Designing a minibinder against a DUF3859 domain

A phenylalanine, flanked by a glutamate and a glycine, places an aromatic ring in one loop of the target, a DUF3859 domain-containing protein from Rhodobacterales. The surrounding site consists mostly of strands and loops. The structures and outcomes described here were computed, with each design judged at its predicted interface, and none was measured.

The target sequence was: MKKMCLTRTRSAFALYLAATLAAGMAWGNVASAEEDDFVSTEVGFFEAGVICAQASNVVRDAPDTLAGSTHVIEDAPPFVSEGRIVPAVLGIGFGVRSGLATEFGQDGVLMTITHPPLGGSGVTQQSFISNIGSSTAPSVTFYQFDYGYELALGEWVMTASRDGDTLYETTFTVVSPSALPDLAGVCGYLDLLS

The starting design, a minibinder of 92 residues, was: RPVIADNYERFEYLDDDDDDWIAVELRGGKSLPGQLAYARVGSRSEEEALEKVREALRRKGYEVVSIDDVEQREDADGRLYWLIEFTVEELR

In silico complex, binder last:
């Protein structure tokens, strides 16, 4: 509740300009992944987009991933883009913020991520256990690029399921950073390397 | 590598002999003293609902520190339940 519902209590006296700017969305927002999204009727809140990488010392075993674990964080990070086009840079990630159409969420959500062959291993699929929040407290599950072997260009598909039923499925397109230079730098990772 | 924002813990159960149910959502992580929590309890009375909440939480290793709000609500099927806001501490 603290970070999800906060702010924007400022008076909205000048709302008219936002509607015209939505039609001018960047070339990257034409990604076909949004046309392919599946969202079950059990899901009452669904957003997907680009997220800056998060540091954590808390981990959970995830033997069906290359890293062998998931990082656990307490605060859901904000999206820095609501598109499905992701620049392939260290320090960027992408994922889903979602909640069931109930006051409570559920655990035991199987996340399956399919992707192009990752460097060195040739792996094309990973999976791990996550959760899904509620409509008032949506949760975030995402994949972040911490290692160079992860920077595989192409389609990355995230599928959430529970008890054999698909809750949602969404596709991200990972592209060269030169295709989206402003987004590639938004998380500040490239500045730290320079 | 995968990342999960796990800003709550949820558990639920039904009594074997009874249609009553409890679902609890703890927010702010397990290790924080006095963390905020919510419960929905199908029960006949407020007093019974509070007793079920305390019992369920103790079985999970938590103690209720304060009851901050109690409301009677109606679900989508017209069934009445108790929505309880409370603060818990982890038992050591």
């Amino acid at each position: 509740m603290k970070k999800m519902c906060l702010t924007r209590t400022r008076s909205a006296f000048a709302l008219y300009l936002a509607a015209t700017l939505a039609a001018g969305m960047a070339w990257g927002n034409v990604a076909s992944a949004e046309e392919d999204d599946f969202v079950s009727t059990e899901v009452g809140f669904f957003e997907a987009g680009v997220i800056c990488a998060q540091a954590s010392n808390v981990v959970r075993d995830a033997p069906d991933t290359l890293a062998g674990s998931t990082h656990v964080i307490e605060d859901a990070p904000p999206f820095v883009s609501e598109g499905r086009i992701v620049p392939a840079v260290l320090g960027i990630g992408f994922g889903v913020r979602s909640g069931l159409a109930t006051e409570f969420g559920q655990d035991g959500v199987l996340m399956t991520i399919t992707h192009p062959p990752l460097g060195g291993s040739g792996v094309t699929q990973q999976s791990f256990i996550s959760n899904i929040g509620s409509s008032t407290a949506p949760s975030v599950t995402f994949y972040q690029f911490d290692y160079g072997y992860e920077l595989a260009l192409g389609e990355w598909v995230m599928t959430a399921s529970r008890d054999g039923d698909t809750l949602y499925e969404t596709t991200f397109t990972v592209v060269s950073p030169s295709a989206l230079p402003d987004l590639a730098g938004v998380c500040g990772y490239l500045d730290l390397l320079s | 590598r995968p990342v999960i924002a796990d800003n709550y813990e949820r558990f639920e159960y039904l009594d074997d002999d009874d249609d009553d149910w409890i679902a609890v959502e703890l927010r702010g992580g397990k290790s924080l003293p006095g963390q905020l929590a919510y419960a929905r309890v199908g029960s006949r009375s407020e007093e019974e609902a509070l007793e079920k909440v305390r019992e369920a939480l103790r079985r999970k290793g938590y103690e209720v520190v304060s009851i901050d709000d109690v409301e009677q609500r109606e679900d989508a099927d017209g069934r009445l339940y108790w929505l309880i806001e409370f603060t818990v501490e982890e038992l050591r």

Each candidate was compared with the parent sequence, meaning the best design up to that point. All changes were made in the binder.

The first candidate changed Val24 to Ile and Tyr38 to His, in the binder's third and fourth strands. The starting design had no reliable docked position, so neither old residue had identifiable contacts. Predicted binding was essentially unchanged, and the parent sequence was kept. The candidate also failed to settle on the target, leaving no interface to interpret.

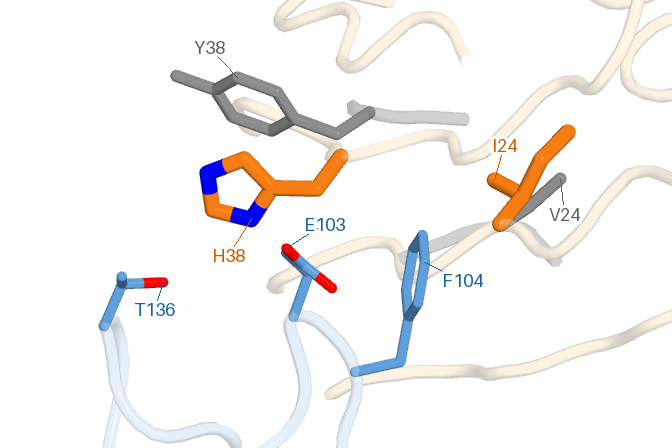
Val24 to Ile and Tyr38 to His near target Glu103, Phe104 and Thr136, with old side chains in gray, new ones in orange and target residues in blue. Each close-up shows one of several predicted models, with close polar atoms joined by dashes; the discussion ignores those that don't recur across predictions.

The next candidate changed Arg1 to Pro and Val3 to Tyr in the first strand, again with no known contacts for the old residues. It was predicted to bind better and became the parent sequence. Pro1 lay against target Ala67, His71, Asp146 and Tyr147. Tyr3 met target Gln54, His71 and Phe142 and hydrogen-bonded to Gln144 and Asp146. The backbones of Pro1 and Tyr3 paired with target Gln144 and Phe142, respectively, as in a β-sheet. The two rings probably helped seat this strand, though their contributions could not be separated.

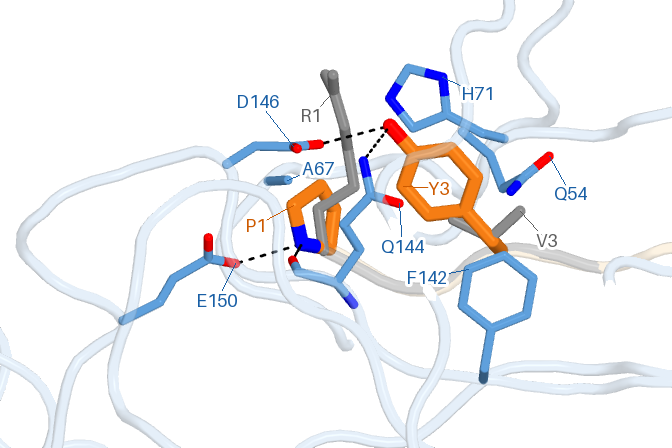
Arg1 to Pro and Val3 to Tyr beside target His71, Phe142, Gln144 and Asp146.

Tyr3 to Val was then combined with Asp18 to Pro. The tyrosine had been hydrogen-bonded to target Gln144 and Asp146, while Asp18, in a loop, had no lasting contact. Predicted affinity fell, and both changes were dropped. The binder shifted, and Val3 kept the backbone pairing but no longer reached target Gln54 or Asp146. Losing these polar partners was a plausible cause, although Pro18, still away from the target, might have strained its loop.

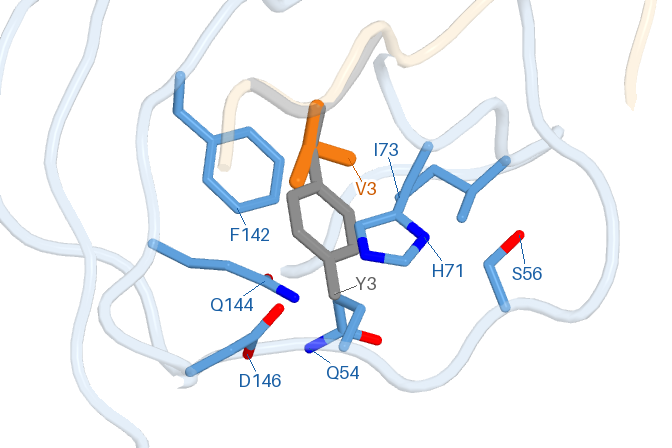
Tyr3 to Val among target Gln54, His71, Ile73, Phe142, Gln144 and Asp146.

Another candidate changed Gly29 to Lys in a loop and Tyr38 to Ile in the fourth strand. Neither old residue touched the target consistently. Predicted binding was improved, and both changes were carried forward. Ile38 rested against target Phe104, the loop phenylalanine, while Lys29 only grazed target Asp75. The binder moved, and its Tyr8 and Arg10 gained hydrogen bonds to the backbone of target Ala137 and Gly105, respectively. A compact hydrophobic neighbor for the phenylalanine may have allowed a closer overall fit.

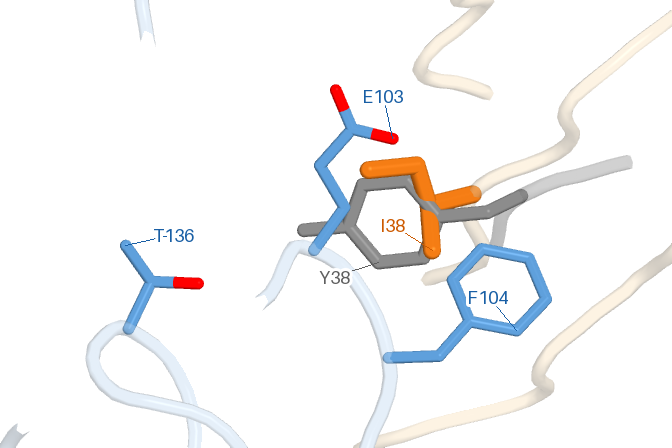
Tyr38 to Ile near target Glu103, Phe104 and Thr136.

Ala5 to Leu and Leu83 to Phe followed. Ala5, in the first strand, touched target Ile73 and Ala76 and paired with the backbone of Val140. Leu83, in the sixth strand, lay against target Glu103. This candidate was expected to be a stronger binder and became the parent sequence. Leu5 extended the contact to target Glu74, Asp75, Ser139 and Val140, while Phe83 retained the old partner. Binder Lys29 now formed a salt bridge with target Asp75. Fuller packing around position 5 may have helped, but the aromatic ring at 83 could also have contributed.

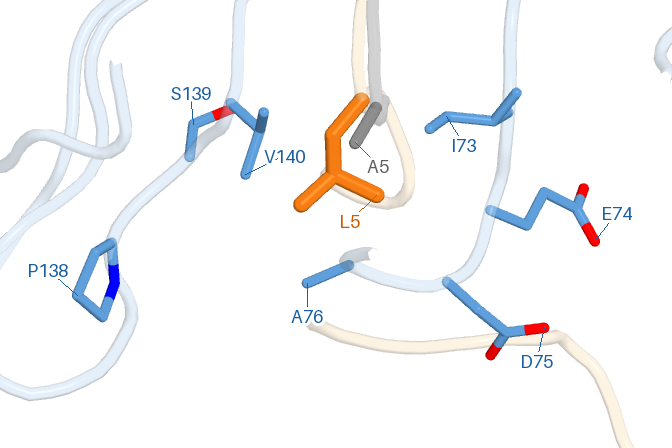
Ala5 to Leu among target Ile73, Glu74, Asp75, Ala76, Ser139 and Val140.

The next pair was Tyr3 to Val and Asn7 to Tyr. Tyr3 still bonded to target Gln144 and Asp146, and Asn7, just beyond the first strand, bonded to the backbone of target Glu74. The candidate was predicted to bind much worse and was discarded. Both side chains' hydrogen bonds disappeared, Tyr7 merely brushed target Ala137, and the binder shifted. Removing polar anchors at two points along the same segment probably loosened it.

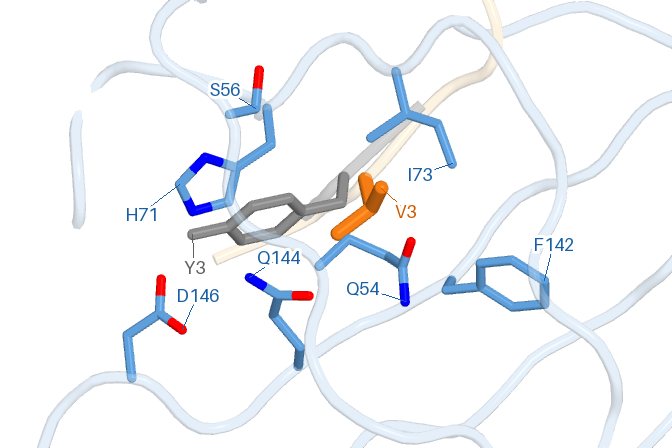
Tyr3 to Val beside target His71, Phe142, Gln144 and Asp146.

Arg27 to Gln was tested with Ile38 to Met. From the third strand, Arg27 hydrogen-bonded to target Ser134, Thr136 and the backbone of Glu103, while Ile38 by now touched both target Glu103 and Phe104. Predicted affinity fell sharply, so the parent sequence stayed. Gln27 kept only a faint contact with target Ala137, and Met38 touched Phe104 alone. Arginine is long and donates hydrogen bonds in several directions, so it probably linked two target loops that glutamine could not span.

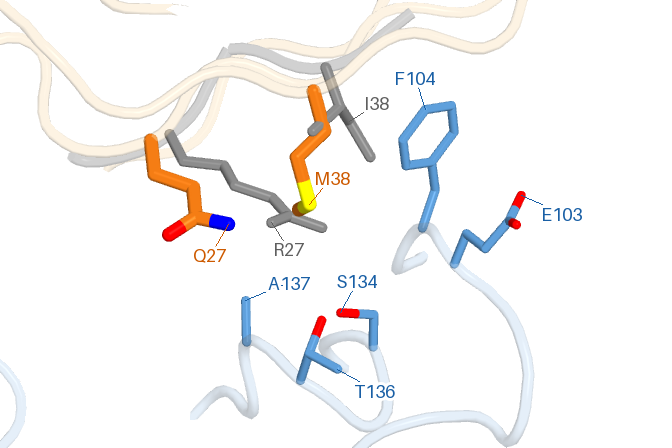
Arg27 to Gln and Ile38 to Met with target Glu103, Phe104, Ser134, Thr136 and Ala137.

The following candidate changed Pro1 to Leu and Arg40 to Glu. Pro1 sat against target Ala67, His71, Asp146 and Tyr147. Arg40, in the fourth strand, formed a salt bridge with target Glu103 and touched Phe104. Predicted binding was reduced, and neither change was kept. Leu1 traded target Ala67 for Glu150. Glu40 lost the salt bridge, and binder Tyr81 also lost its hydrogen bond to target Glu103. Placing a negative charge near that glutamate was a likely cost.

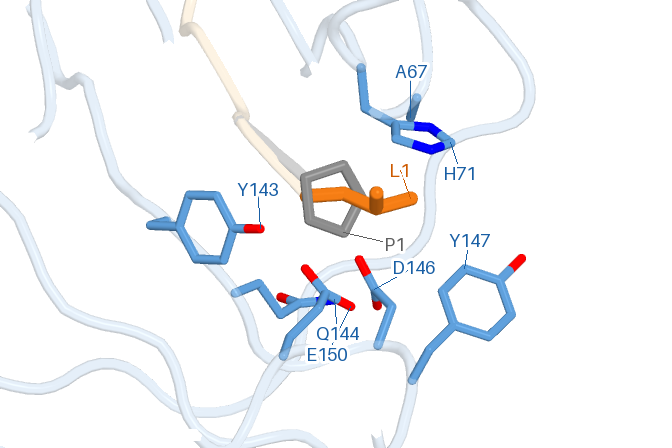
Pro1 to Leu near target Ala67, His71, Asp146, Tyr147 and Glu150.

Leu5 to Ala and Lys29 to Gly restored two starting residues. Both old side chains touched target Glu74 and Asp75, with the lysine forming a salt bridge to the latter. The result was expected to be a far weaker binder and was set aside. Ala5 made a smaller contact, Gly29 lost the salt bridge, and binder Asn7 and Tyr8 lost hydrogen bonds to the target backbone. Trimming both residues together apparently left this target loop poorly held.

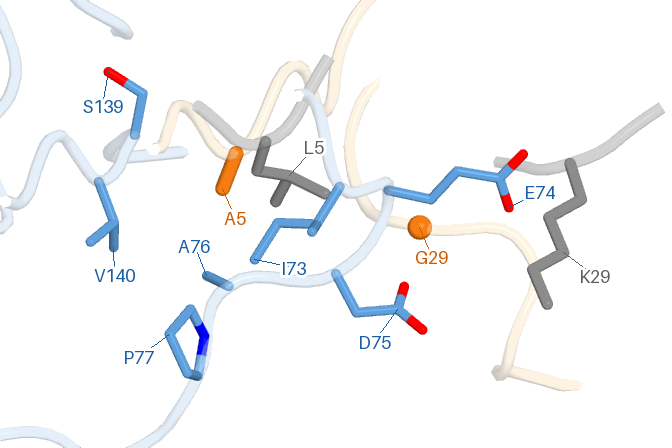
Leu5 to Ala and Lys29 to Gly beside target Ile73, Glu74, Asp75 and Ala76.

Next came Arg40 to Lys and Arg73 to Ile, in the binder's fourth and fifth strands. Each arginine formed a salt bridge with target Glu103. This candidate was predicted to bind worse, and the parent sequence was retained. Lys40 preserved its bridge, whereas Ile73 of the binder scarcely reached the glutamate. The charge removed at 73 was therefore the likelier cause, although lysine may have been an imperfect substitute at 40.

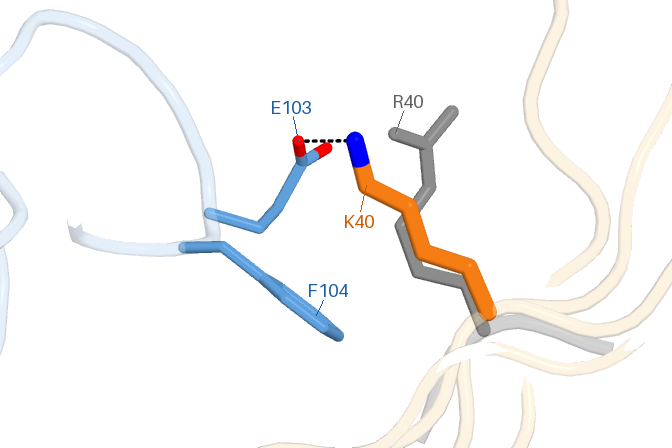
Arg40 to Lys with target Glu103 and Phe104.

Pro2 to Ala was paired with Glu25 to Gln. Pro2 nestled among target Thr65, Thr70, Phe128 and Tyr143. Glu25, in the third strand, touched target Phe104 and hydrogen-bonded to the backbone of Gly105. Predicted binding was greatly reduced, and the pair was rejected. Gln25 kept those contacts, but Ala2 lost target Thr65 and Tyr143, and binder Leu5 lost hydrogen bonds farther along the strand. The proline ring probably filled a partly aromatic recess, though an effect of the lost charge at 25 could not be excluded.

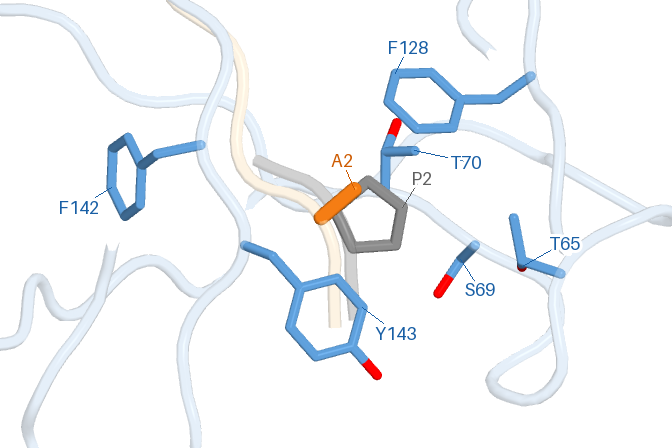
Pro2 to Ala among target Thr65, Thr70, Phe128 and Tyr143.

A further candidate changed Tyr3 to Lys and Leu5 to Ala. Tyr3 bonded to target Gln144 and Asp146, and Leu5 lay along target Ile73 to Ala76. Predicted affinity was about the same, so the parent sequence remained. Lys3 hydrogen-bonded to target His71 and formed a salt bridge with Asp146, while Ala5 kept only target Ile73 and its backbone pairing with Val140. Either the lysine offset the lost packing, or leucine mattered little while binder Lys29 was present. Position 3 seemed to accept a different long side chain able to reach the aspartate.

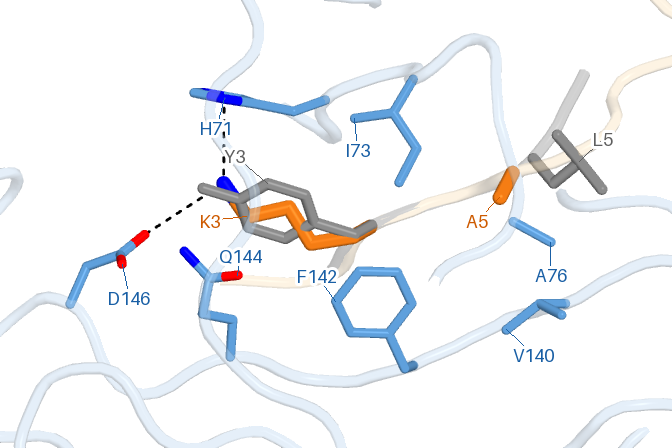
Tyr3 to Lys and Leu5 to Ala with target His71, Ile73, Val140, Phe142 and Asp146.

Val24 to Ile was then tried with Tyr81 to Phe. Val24 only skimmed target Phe104, while Tyr81, in the sixth strand, lay against target Glu103 and hydrogen-bonded to it. Predicted affinity dropped steeply, and the changes were abandoned. Ile24 remained peripheral, and Phe81 lost the bond and most of the contact. Because phenylalanine lacks only tyrosine's hydroxyl, that group was probably important, although the bulkier residue at 24 might have disturbed the fold.

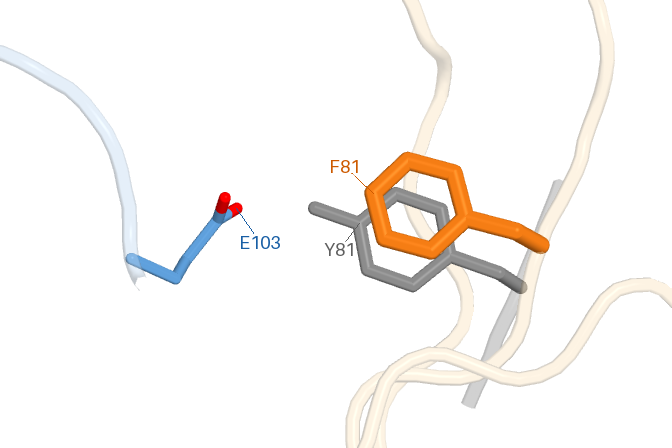
Tyr81 to Phe beside target Glu103.

Pro1 to Arg and Arg27 to Val were made together. Pro1 touched target Ala67, His71, Asp146 and Tyr147, and Arg27 bonded to target Glu103, Ser134 and Thr136. The candidate was expected to be a much weaker binder and was not kept. Arg1 gained a salt bridge with target Asp146, but Val27 lost the hydrogen bonds and the binder shifted. As with glutamine, the broken network at 27 offered a likely explanation, though position 1 may have shared the cost.

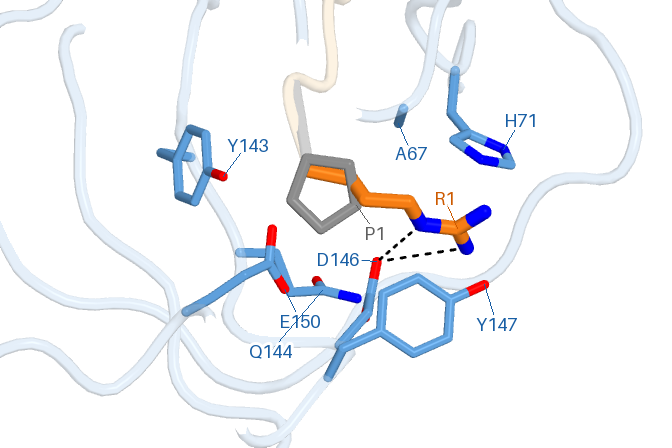
Pro1 to Arg near target Ala67, His71, Asp146, Tyr147 and Glu150.

The next changes were Ala39 to Val and Arg73 to Gln. Ala39, in the fourth strand, lightly touched target Phe104, and Arg73 formed a salt bridge with target Glu103. Predicted binding was strongly reduced, leaving the parent sequence in place. Val39 made no stable contact, and Gln73 hardly met the glutamate. Binder Arg40 also lost its bridge to that residue, suggesting that one or both changes had unsettled the whole cluster around it.

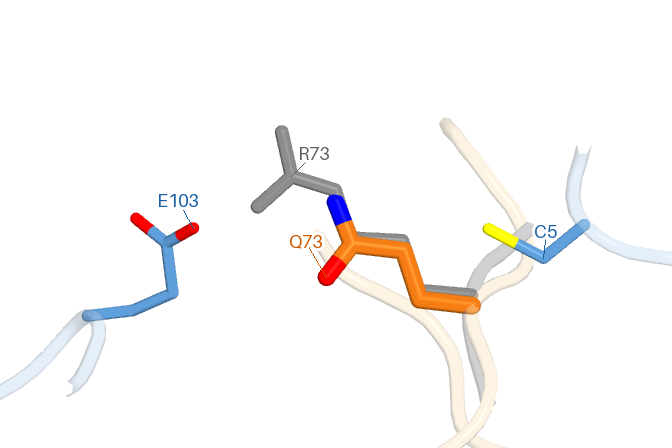
Arg73 to Gln with target Glu103.

Pro1 to Arg was also combined with Glu25 to Thr. Pro1 had its usual neighbors, including target His71 and Tyr147, while Glu25 touched target Phe104 and bonded to Gly105. This candidate was predicted to bind far worse and was dropped. Arg1 again bridged to target Asp146, but the short Thr25 lost the hydrogen bond and most of its packing, and the binder shifted. Either change could have been responsible, and the added salt bridge did not compensate.

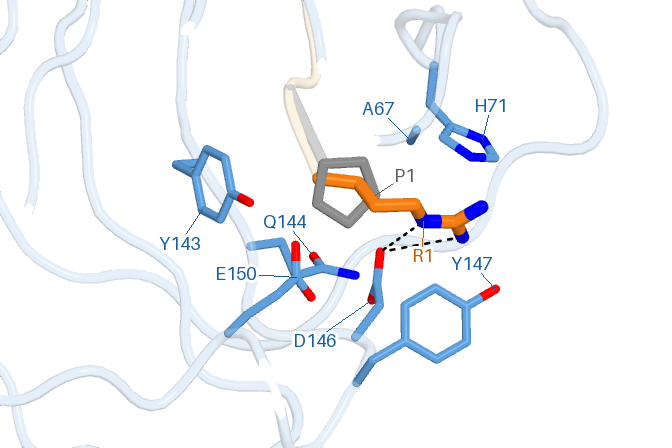
Pro1 to Arg beside target His71, Gln144, Asp146 and Glu150.

Ile38 to Leu and Ala39 to Leu altered neighbors in the fourth strand. Ile38 touched target Glu103 and Phe104, and Ala39 only grazed the latter. Predicted affinity fell, and the parent sequence was retained. Leu38, like methionine before it, met only the phenylalanine, and Leu39 added no real contact. Binder Lys29 lost its salt bridge, which the local contacts did not explain. Isoleucine, branched close to the backbone, may have suited this strand position better.

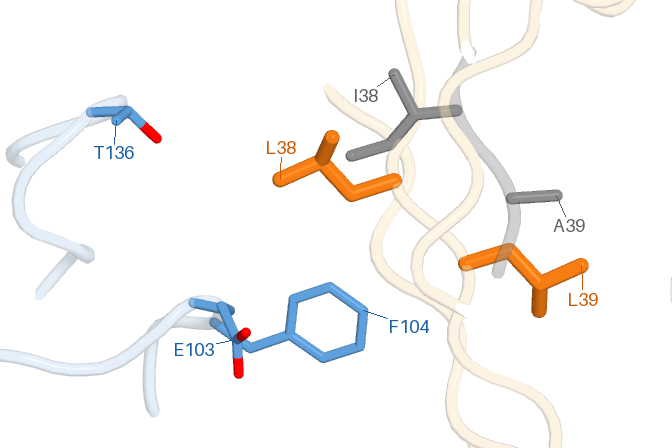
Ile38 to Leu and Ala39 to Leu near target Glu103, Phe104 and Thr136.

The best design overall carried Arg1 to Pro, Val3 to Tyr, Ala5 to Leu, Gly29 to Lys, Tyr38 to Ile and Leu83 to Phe. It was predicted to bind far better than the starting design, with a confidently modelled interface.

Its sequence was: PPYILDNYERFEYLDDDDDDWIAVELRGKKSLPGQLAIARVGSRSEEEALEKVREALRRKGYEVVSIDDVEQREDADGRLYWFIEFTVEELR

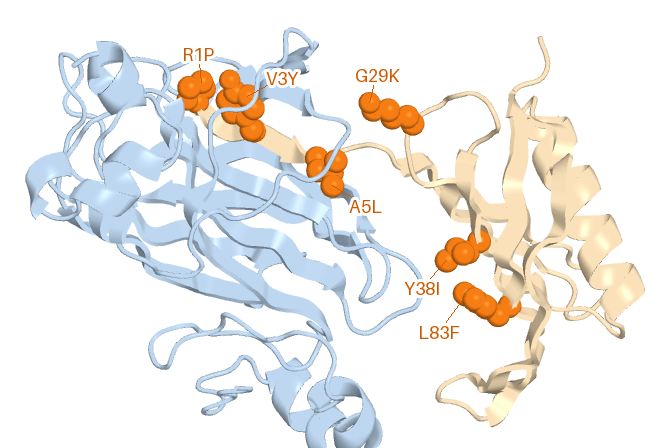
The final complex, with the target in pale blue, the binder in pale orange and side chains that differ from the start as orange spheres.

Because changes always came in pairs, the preferences of single positions remained inferences. The predictions favored a first strand whose backbone paired with target His71 and Ile73 on one side and Val140, Phe142 and Gln144 on the other. Along it, they favored prolines at binder positions 1 and 2 and a long hydrogen-bond donor at 3, either tyrosine or possibly lysine. Leu5, Asn7 and a positive Lys29 held the target loop around Glu74 and Asp75, with the leucine replaceable in one combination.

Around target Glu103 and Phe104, the predictions favored positive side chains at binder positions 40 and 73, the hydroxyl of Tyr81, the reach of Arg27 and Glu25, and hydrophobic packing from Ile38 and Phe83. They argued against shortening these polar side chains, neutralizing or reversing the charges facing the glutamate, and adding bulk at position 39.